Design review of a nanobody against a halobacterial SWIM-type domain

The nanobody covers a mixed surface on its target, a SWIM-type domain-containing protein from Halobacteria: a hydrophobic patch, an acidic helix end with exposed backbone, and a neighbouring loop and strands bearing both charges. All structures and binding outcomes here are computed predictions, not measurements.

Target sequence: MPEANPVEQWQAALEEAGELTPELVEQITGVHGDRGVRAIEAVGEGRVKAYQDFTIVVGYEDEYIVEAEGCTCKDSEYNLDDDDPTEQCWHVLAVAIARRVGHVDYHDMWYSEVRELL

Starting nanobody: EVQLVESGGGLVQPGGSLRLSCAASGFSIFSVYNIGWVRRAPGKGEELVARALPVLGRTSYADSVKGRFTISADISKNTAYLQMNSLRVEDTAVYYCARLTFNRPRGGFDYDYWGQGTLVTVSS

The predicted pose of the binder on its target:
Amino acid sequence: MPEANPVEQWQAALEEAGELTPELVEQITGVHGDRGVRAIEAVGEGRVKAYQDFTIVVGYEDEYIVEAEGCTCKDSEYNLDDDDPTEQCWHVLAVAIARRVGHVDYHDMWYSEVRELL
Amino acid sequence: EVQLVESGGGLVQPGGSLRLSCAASGFSIFSVYNIGWVRRAPGKGEELVARALPVLGRTSYADSVKGRFTISADISKNTAYLQMNSLRVEDTAVYYCARLTFNRPRGGFDYDYWGQGTLVTVSS
């Protein structure tokens, strides 16, 4: 078996469990620090929203588009080391968690139609 | 099936204490979901008095109850609690346990599941 990095390890464990456990919370926050804490909080607040065209993470001041290859936030643009798989912004982490625990707020609309209402 | 069942309401004198319970089923209370206590009194709208995110140990309270009410959770019983101390006549309401979703345009929470409510009456 190939050796899984810490992110692959917790993602696989969460996918199998389908829910957070104390062990998974410790694992996620141990790997990601404050980014992990913010991601879990955002998922619990229903801030991960899927539209017909985009998956969006709603922040306090702005919203962020999250795609398969990353996020449009400043953290992704300026602070992350692309070579370190543990360096992901909290928005990408939130989408990863929300999808695996089944807590994505789905909207049958295009994001452009609801943008001013977020 | 997601269910929330409140209990522990009753008649209490001003200055007294009461503990409300919210038994959850169909989901784990140790999860990504926020749980809150909402009250409705005659002539007043809904008020979210307390909110918890048990997986992170996060809580928040309305100014009207801060310092007097405490929300908590017992994971082994899949139950949330609201400890209400120093009760006042204006705390009289039906109290509901609810699962919460954030609503950014309004800056608050919406409720996606409710219990049936438990009546708290504060009267001499």
């Amino acid at each position: 078996m190939p050796e899984a990095n810490p992110v692959e390890q917790w993602q696989a464990a969460l996918e199998e469990a389908g829910e957070l456990t104390p062990e998974l919370v410790e694992q996620i926050t141990g790997v990601h620090g404050d980014r992990g804490v913010r991601a879990i909080e955002a998922v619990g607040e229903g801030r991960v929203k899927a539209y017909q065209d985009f998956t969006i993470v709603v922040g306090y001041e702005d919203e962020y588009i999250v795609e398969a290859e990353g996020c449009t936030c400043k953290d992704s643009e300026y602070n992350l080391d692309d070579d370190d798989p543990t360096e992901q912004c909290w928005h990408v982490l939130a989408v990863a968690i929300a999808r695996r625990v089944g807590h994505v707020d789905y909207h049958d609309m295009w994001y452009s139609e609801v943008r001013e209402l977020l | 099936e997601v269910q929330l069942v409140e209990s522990g309401g009753g008649l209490v004198q001003p200055g007294g204490s009461l503990r409300l319970s919210c038994a959850a089923s169909g989901f784990s209370i140790f999860s990504v979901y926020n749980i809150g206590w909402v009250r409705r009194a005659p002539g007043k709208g809904e008020e979210l008095v307390a909110r918890a995110l048990p997986v992170l140990g996060r809580t928040s309270y309305a100014d009207s109850v801060k310092g007097r009410f405490t929300i908590s959770a017992d994971i082994s019983k899949n139950t949330a609690y609201l400890q209400m101390n120093s009760l006042r006549v204006e705390d009289t309401a039906v109290y509901y346990c609810a699962r919460l979703t954030f609503n950014r345009p309004r800056g608050g929470f919406d409720y996606d599941y409710w219990g049936q409510g438990t009546l708290v009456t504060v009267s001499s």

Numbering is sequential along each chain, with no antibody scheme applied. Initially, binder Phe30 and Val32 in CDR1 cover the patch around target Leu20, while Leu53 and Leu56 in CDR2 lie along the helix carrying target Glu41. In CDR3, Phe102 pairs its backbone with target Glu45, and Arg104 reaches target Glu63. Each candidate is made from, and compared with, the parent sequence, meaning the best design so far.

Candidate 1. With Val32 to Pro and Val55 to Leu, predicted binding appears diminished. Val32 sits against target Leu20, Val43, Val101 and His103 and shares a backbone hydrogen bond with Gly44, whereas Val55 only grazes the target. The variant cannot be placed reliably. Proline's constrained backbone and missing amide hydrogen may be responsible, but the swaps are not separated. Neither is kept.

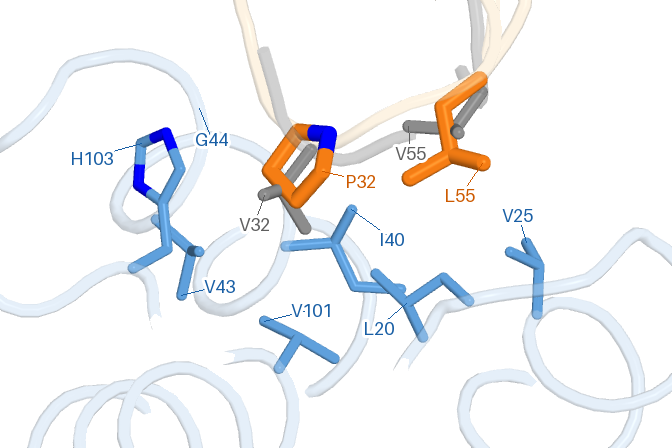
Val32 to Pro and Val55 to Leu near target Leu20, Ile40 and Gly44, with old side chains gray, new ones orange and target residues blue. Throughout, dashed lines are the polar contacts of just the one model drawn; the text goes by what most predictions agree on, which may be fewer bonds.

Candidate 2. With Ser28 to Asn and Phe109 to Trp, the modelled interface is likely better than that of the parent sequence. Asn28 brushes target Glu19, where serine has no steady contact, but Trp109 touches target Glu45 less than phenylalanine does. Binder Arg51 and Phe102 also lose their bonds to that glutamate, so the contacts do not explain the gain. Both swaps carry forward.

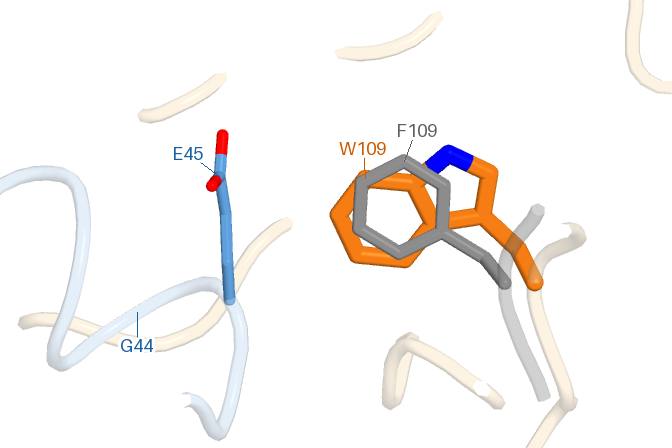
Phe109 to Trp beside target Gly44 and Glu45.

Candidate 3. Put simply, Asn28 to Ser with Val55 to Ile is predicted to make the binder stick far less tightly. In the parent sequence, Asn28 skims target Glu19 and Val55 rests on target Leu20; the variant has no dependable placement. Those contacts do not explain why restoring a serine and adding one carbon costs so much. Both swaps are dropped.

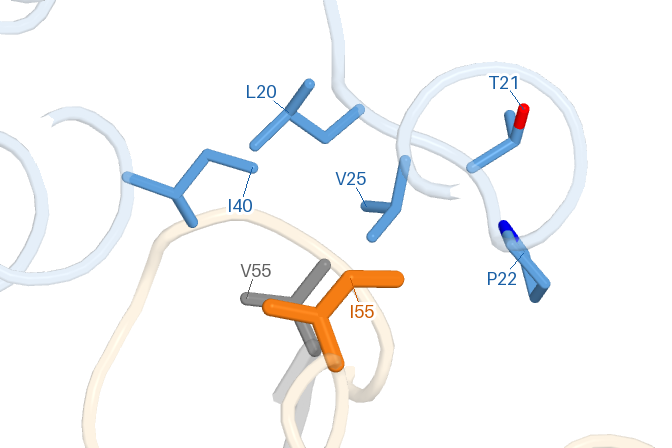
Val55 to Ile near target Leu20, Pro22 and Val25.

Candidate 4. The combination of Val32 to Ile, Tyr33 to Phe, Leu56 to Thr and Arg104 to Glu is worth a look, because it impairs predicted binding. Ile32 adds target Leu20, Thr56 adds target Val37, and Glu104 removes a positive charge near target Arg47. However, Phe33 largely loses tyrosine's contact with target His103. That loss, or polar threonine against hydrophobic residues, may outweigh the gains. The parent sequence stands.

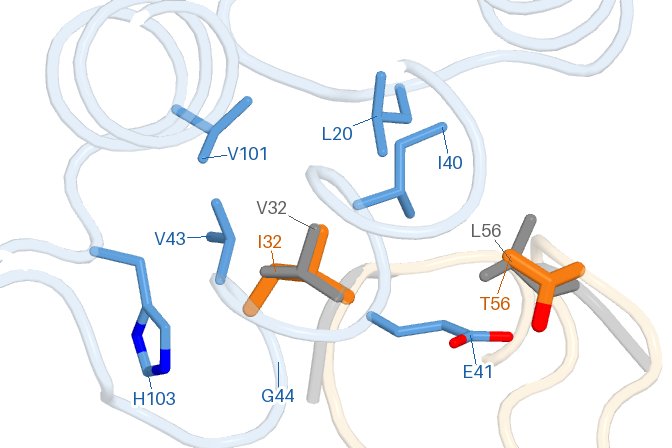
Val32 to Ile and Leu56 to Thr near target Leu20, Ile40 and His103.

Candidate 5. One would expect the variant with Asn34 to Thr and Thr101 to Arg to bind more tightly than the parent sequence. Where Asn34 hardly meets target Gly44, Thr34 bonds to its backbone through both main chain and hydroxyl. Arg101 turns an idle position into a salt bridge with target Asp105, despite approaching the target's positive Lys49. Binder Arg51 also regains its bridge to target Glu45. Either new anchor could explain the gain, and both are kept.

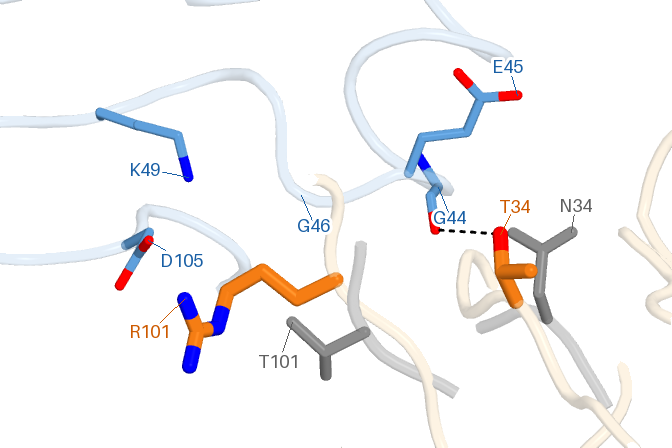
Thr101 to Arg and Asn34 to Thr near target Gly44, Lys49 and Asp105.

Candidate 6. For Thr34 to His, Leu53 to Tyr, Leu56 to Met and Arg104 to His, the predicted verdict is an equivalent binder. His34 gives up the hydrogen bonds to target Gly44, but Tyr53 bonds to the target backbone there and at Ile40. Met56 shifts toward target Val25 and Val37, and His104 trades a bond to the target backbone at Glu61 for bonds at Glu45 and Gly46. Gains and losses may cancel, and the parent sequence stays.

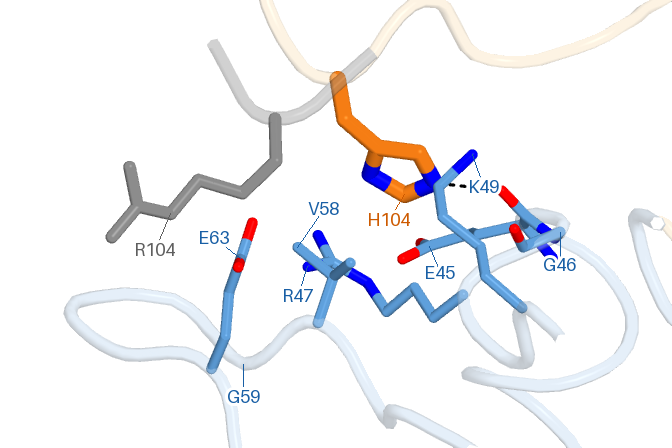
Arg104 to His near target Glu45, Gly46, Arg47 and Val58.

Candidate 7. In the presence of Thr34 to Gln and Phe102 to Trp, predicted binding appears greatly diminished. In the parent sequence, Thr34 hydrogen-bonds to target Gly44, and the Phe102 backbone to target Glu45 and Lys49. No trustworthy arrangement emerges for the variant. The new shapes may disturb this close pairing, though neither can be blamed alone. Both are discarded.

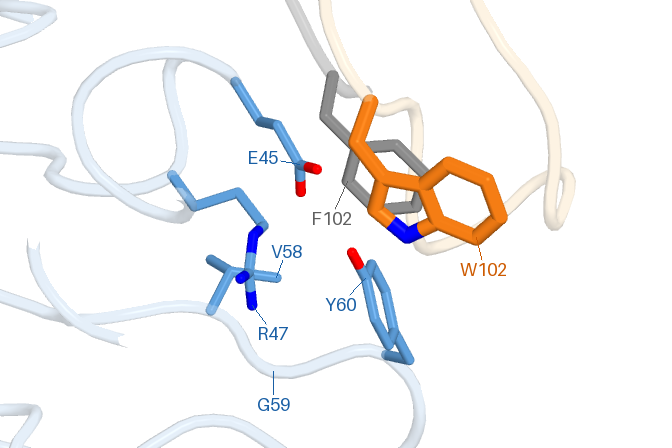
Phe102 to Trp near target Glu45, Arg47 and Tyr60.

Candidate 8. With Phe30 to Val and Leu56 to Asp, the modelled interface is likely far worse than that of the parent sequence. Phe30 covers target Thr21 and Pro22, and Leu56 lies on target Ile40 and Glu41; the variant's position is uncertain. Valine offers less surface, while aspartate would put a negative charge against a hydrophobic residue and another acid, both plausible costs. Neither swap is kept.

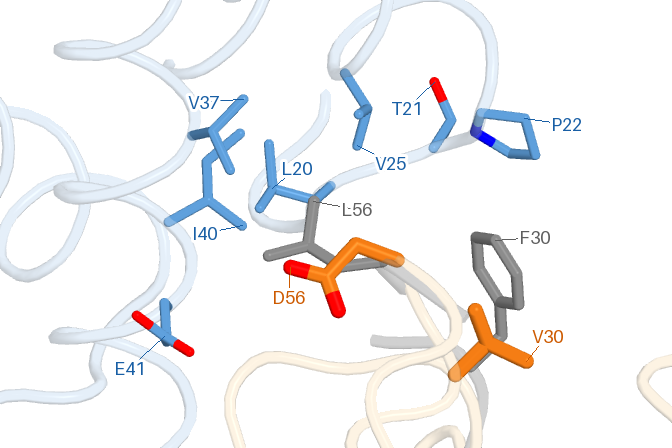
Leu56 to Asp and Phe30 to Val, overlaid on the parent pose near target Pro22, Ile40 and Glu41.

Candidate 9. Put simply, Val55 to Ile, Arg58 to Glu, Phe102 to Asp and Asp112 to Glu together are predicted to make the binder stick more tightly. Asp102 retains the backbone bonds and adds salt bridges to target Arg47 and Lys49. Ile55 extends contact from target Leu20 to Thr21, Pro22 and Val25. These gains may offset Glu58, which replaces a salt bridge to target Glu41 with a like-charge pairing. Position 112 still makes no steady contact. All four carry forward, and the contrast with candidate 3 suggests that Ile55 must be judged in context.

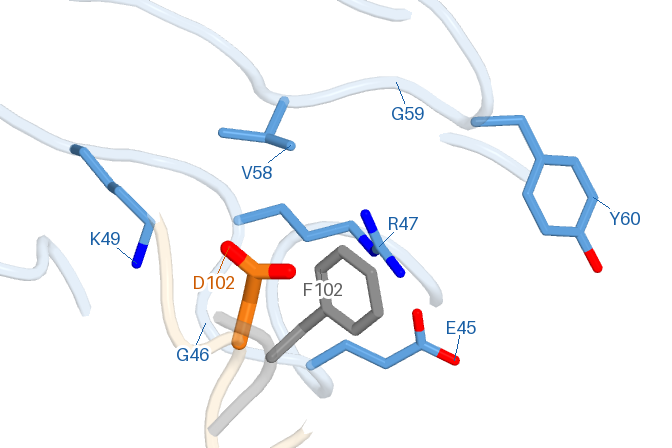
Phe102 to Asp near target Glu45, Arg47 and Lys49.

Candidate 10. The set of Ser31 to Gly, Val32 to Met, Leu56 to Ile and Arg104 to Asn merits a look, because it weakens predicted binding. Met32 and Ile56 touch more target residues than their predecessors, but Gly31 loses light contact with target Glu19 and Leu20, and Asn104 loses target Leu118 and the Glu63 salt bridge. Crowding at binder position 32 or a looser CDR1 may also contribute. The parent sequence stands.

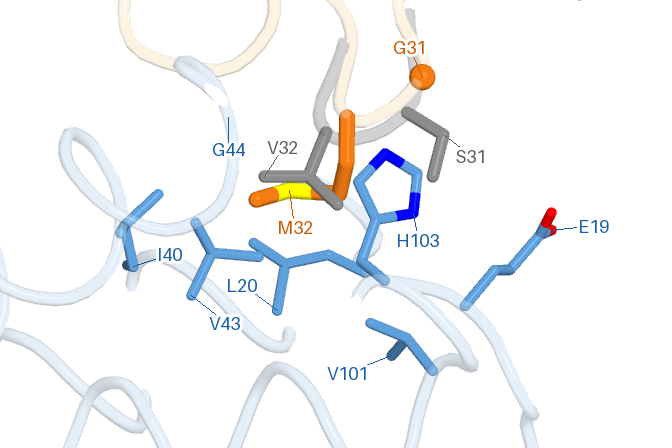
Val32 to Met and Ser31 to Gly near target Leu20, Val43 and His103.

Candidate 11. One would expect the variant with Val32 to Phe and Tyr33 to Leu to bind more weakly than the parent sequence. Phe32 reaches target Val101 but loses Val43 and the backbone hydrogen bond to His103. Leu33, like tyrosine, rests on that histidine. The ring at position 32 may be too bulky to seat as valine does. Neither swap is kept.

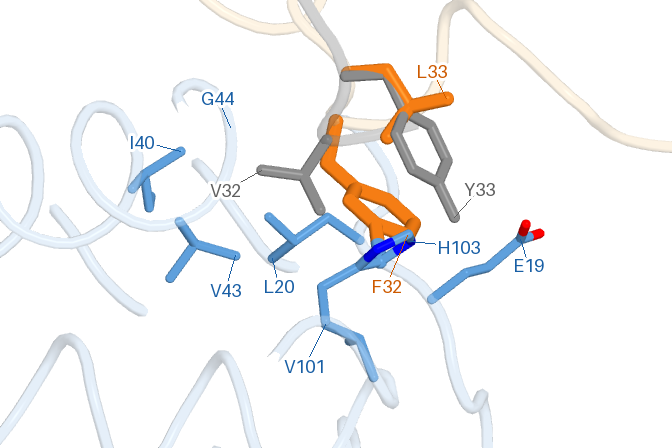
Val32 to Phe and Tyr33 to Leu near target Val43, Val101 and His103.

Candidate 12. For Asp102 to Tyr and Trp109 to Phe, the computed verdict is a comparable binder. Tyr102 exchanges the salt bridges for packing against target Val58 and Tyr60 while preserving the backbone bonds, and either ring at 109 lies on target Glu45. Aromatic contact seems able to replace charge pairing here. The parent sequence is retained.

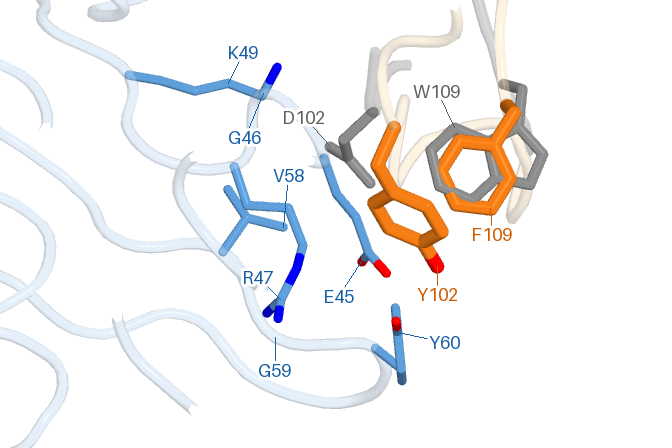
Asp102 to Tyr and Trp109 to Phe near target Glu45, Arg47 and Tyr60.

Candidate 13. With Glu58 to His and Asp102 to Gln, predicted binding appears essentially unaffected. His58 replaces the like-charge pairing at target Glu41 with a hydrogen bond. Gln102 keeps the backbone bonds but forfeits the salt bridges to target Arg47 and Lys49. The effects may balance, and neither swap carries forward.

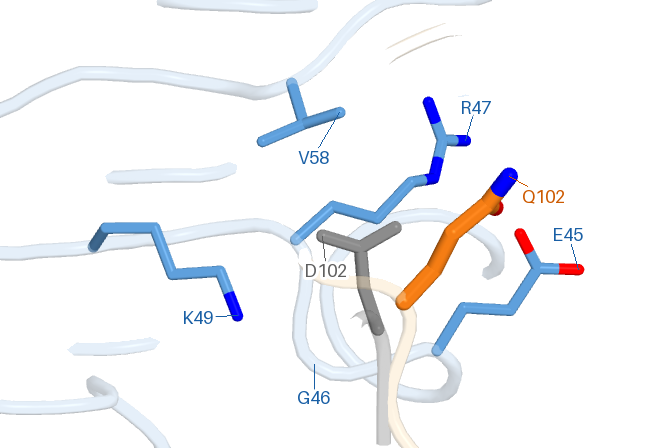
Asp102 to Gln near target Glu45, Arg47 and Lys49.

Candidate 14. With Asn28 to His and Arg104 to Val, the modelled interface is likely on a par with that of the parent sequence. His28 turns a glancing contact with target Glu19 into a hydrogen bond. Val104 retains only target Val58, suggesting that arginine's bridge to target Glu63 is dispensable or compensated. The parent sequence stays.

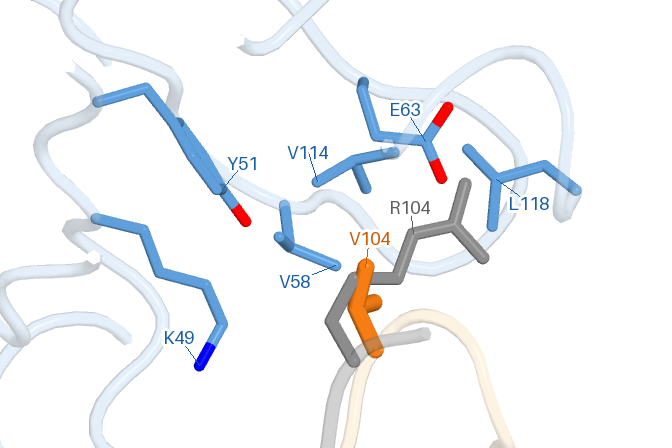
Arg104 to Val near target Val58, Glu63 and Leu118.

Candidate 15. Put simply, Leu56 to Asp with Arg104 to Tyr is predicted to make the binder stick much less tightly. Leu56 covers target Ile40 and Glu41, and Arg104 bridges to target Glu63; the variant yields no reliable contacts. Asp56 also appears in candidate 8, making it the likelier cause, although it is never tested alone. Both swaps are dropped.

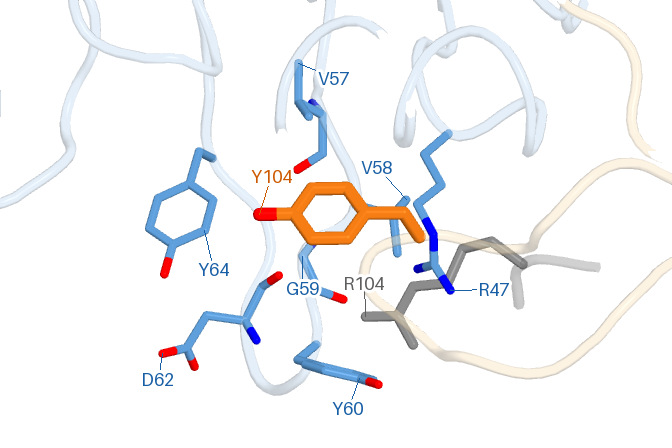
Arg104 to Tyr, overlaid on the parent pose near target Arg47, Val58 and Tyr60.

Candidate 16. The pairing of Ser31 to Trp and Leu53 to Phe deserves a look, because it severely impairs predicted binding. Ser31 lightly meets target Glu19 and Leu20, and Leu53 leans on target Glu41; the variant finds no convincing fit. Since candidate 6 accommodates tyrosine at 53, the bulk of Trp31 is the stronger suspect. Neither swap is kept.

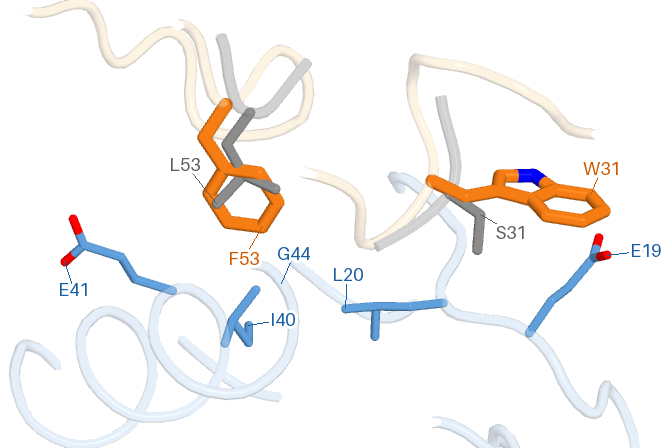
Leu53 to Phe and Ser31 to Trp near target Glu19, Leu20 and Glu41.

Candidate 9 is the best design overall. It is predicted to be far better than the start, with moderate confidence in its interface.

Final nanobody: EVQLVESGGGLVQPGGSLRLSCAASGFNIFSVYTIGWVRRAPGKGEELVARALPILGETSYADSVKGRFTISADISKNTAYLQMNSLRVEDTAVYYCARLRDNRPRGGWDYEYWGQGTLVTVSS

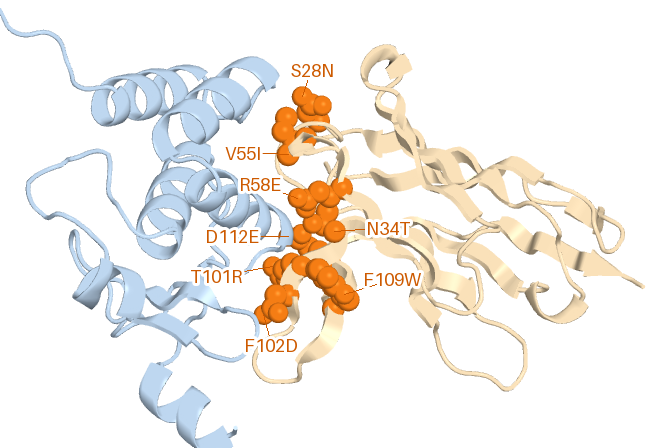
The final complex, with the target pale blue, the binder pale orange and side chains that differ from the start as orange spheres.

The predictions favor a binder that hydrogen-bonds to the target backbone at Gly44 and Glu45, here through Thr34 and the main chain of residue 102. Asp102 complements target Arg47 and Lys49, though tyrosine and glutamine appear in equivalent designs. Binder Arg51 and Arg101 pair with target Glu45 and Asp105. The target's hydrophobic surface around Leu20, Val25, Ile40 and Val43 suits modest aliphatic side chains, namely binder Val32, Ile55 and Leu56, with binder Tyr33 resting on target His103 nearby. Binder positions 58, 104 and 109 allow some variety. Because swaps always come in groups, the cautions are inferences: the predictions disfavor replacing Val32, placing aspartate at 56, and introducing tryptophan at 31 or 102.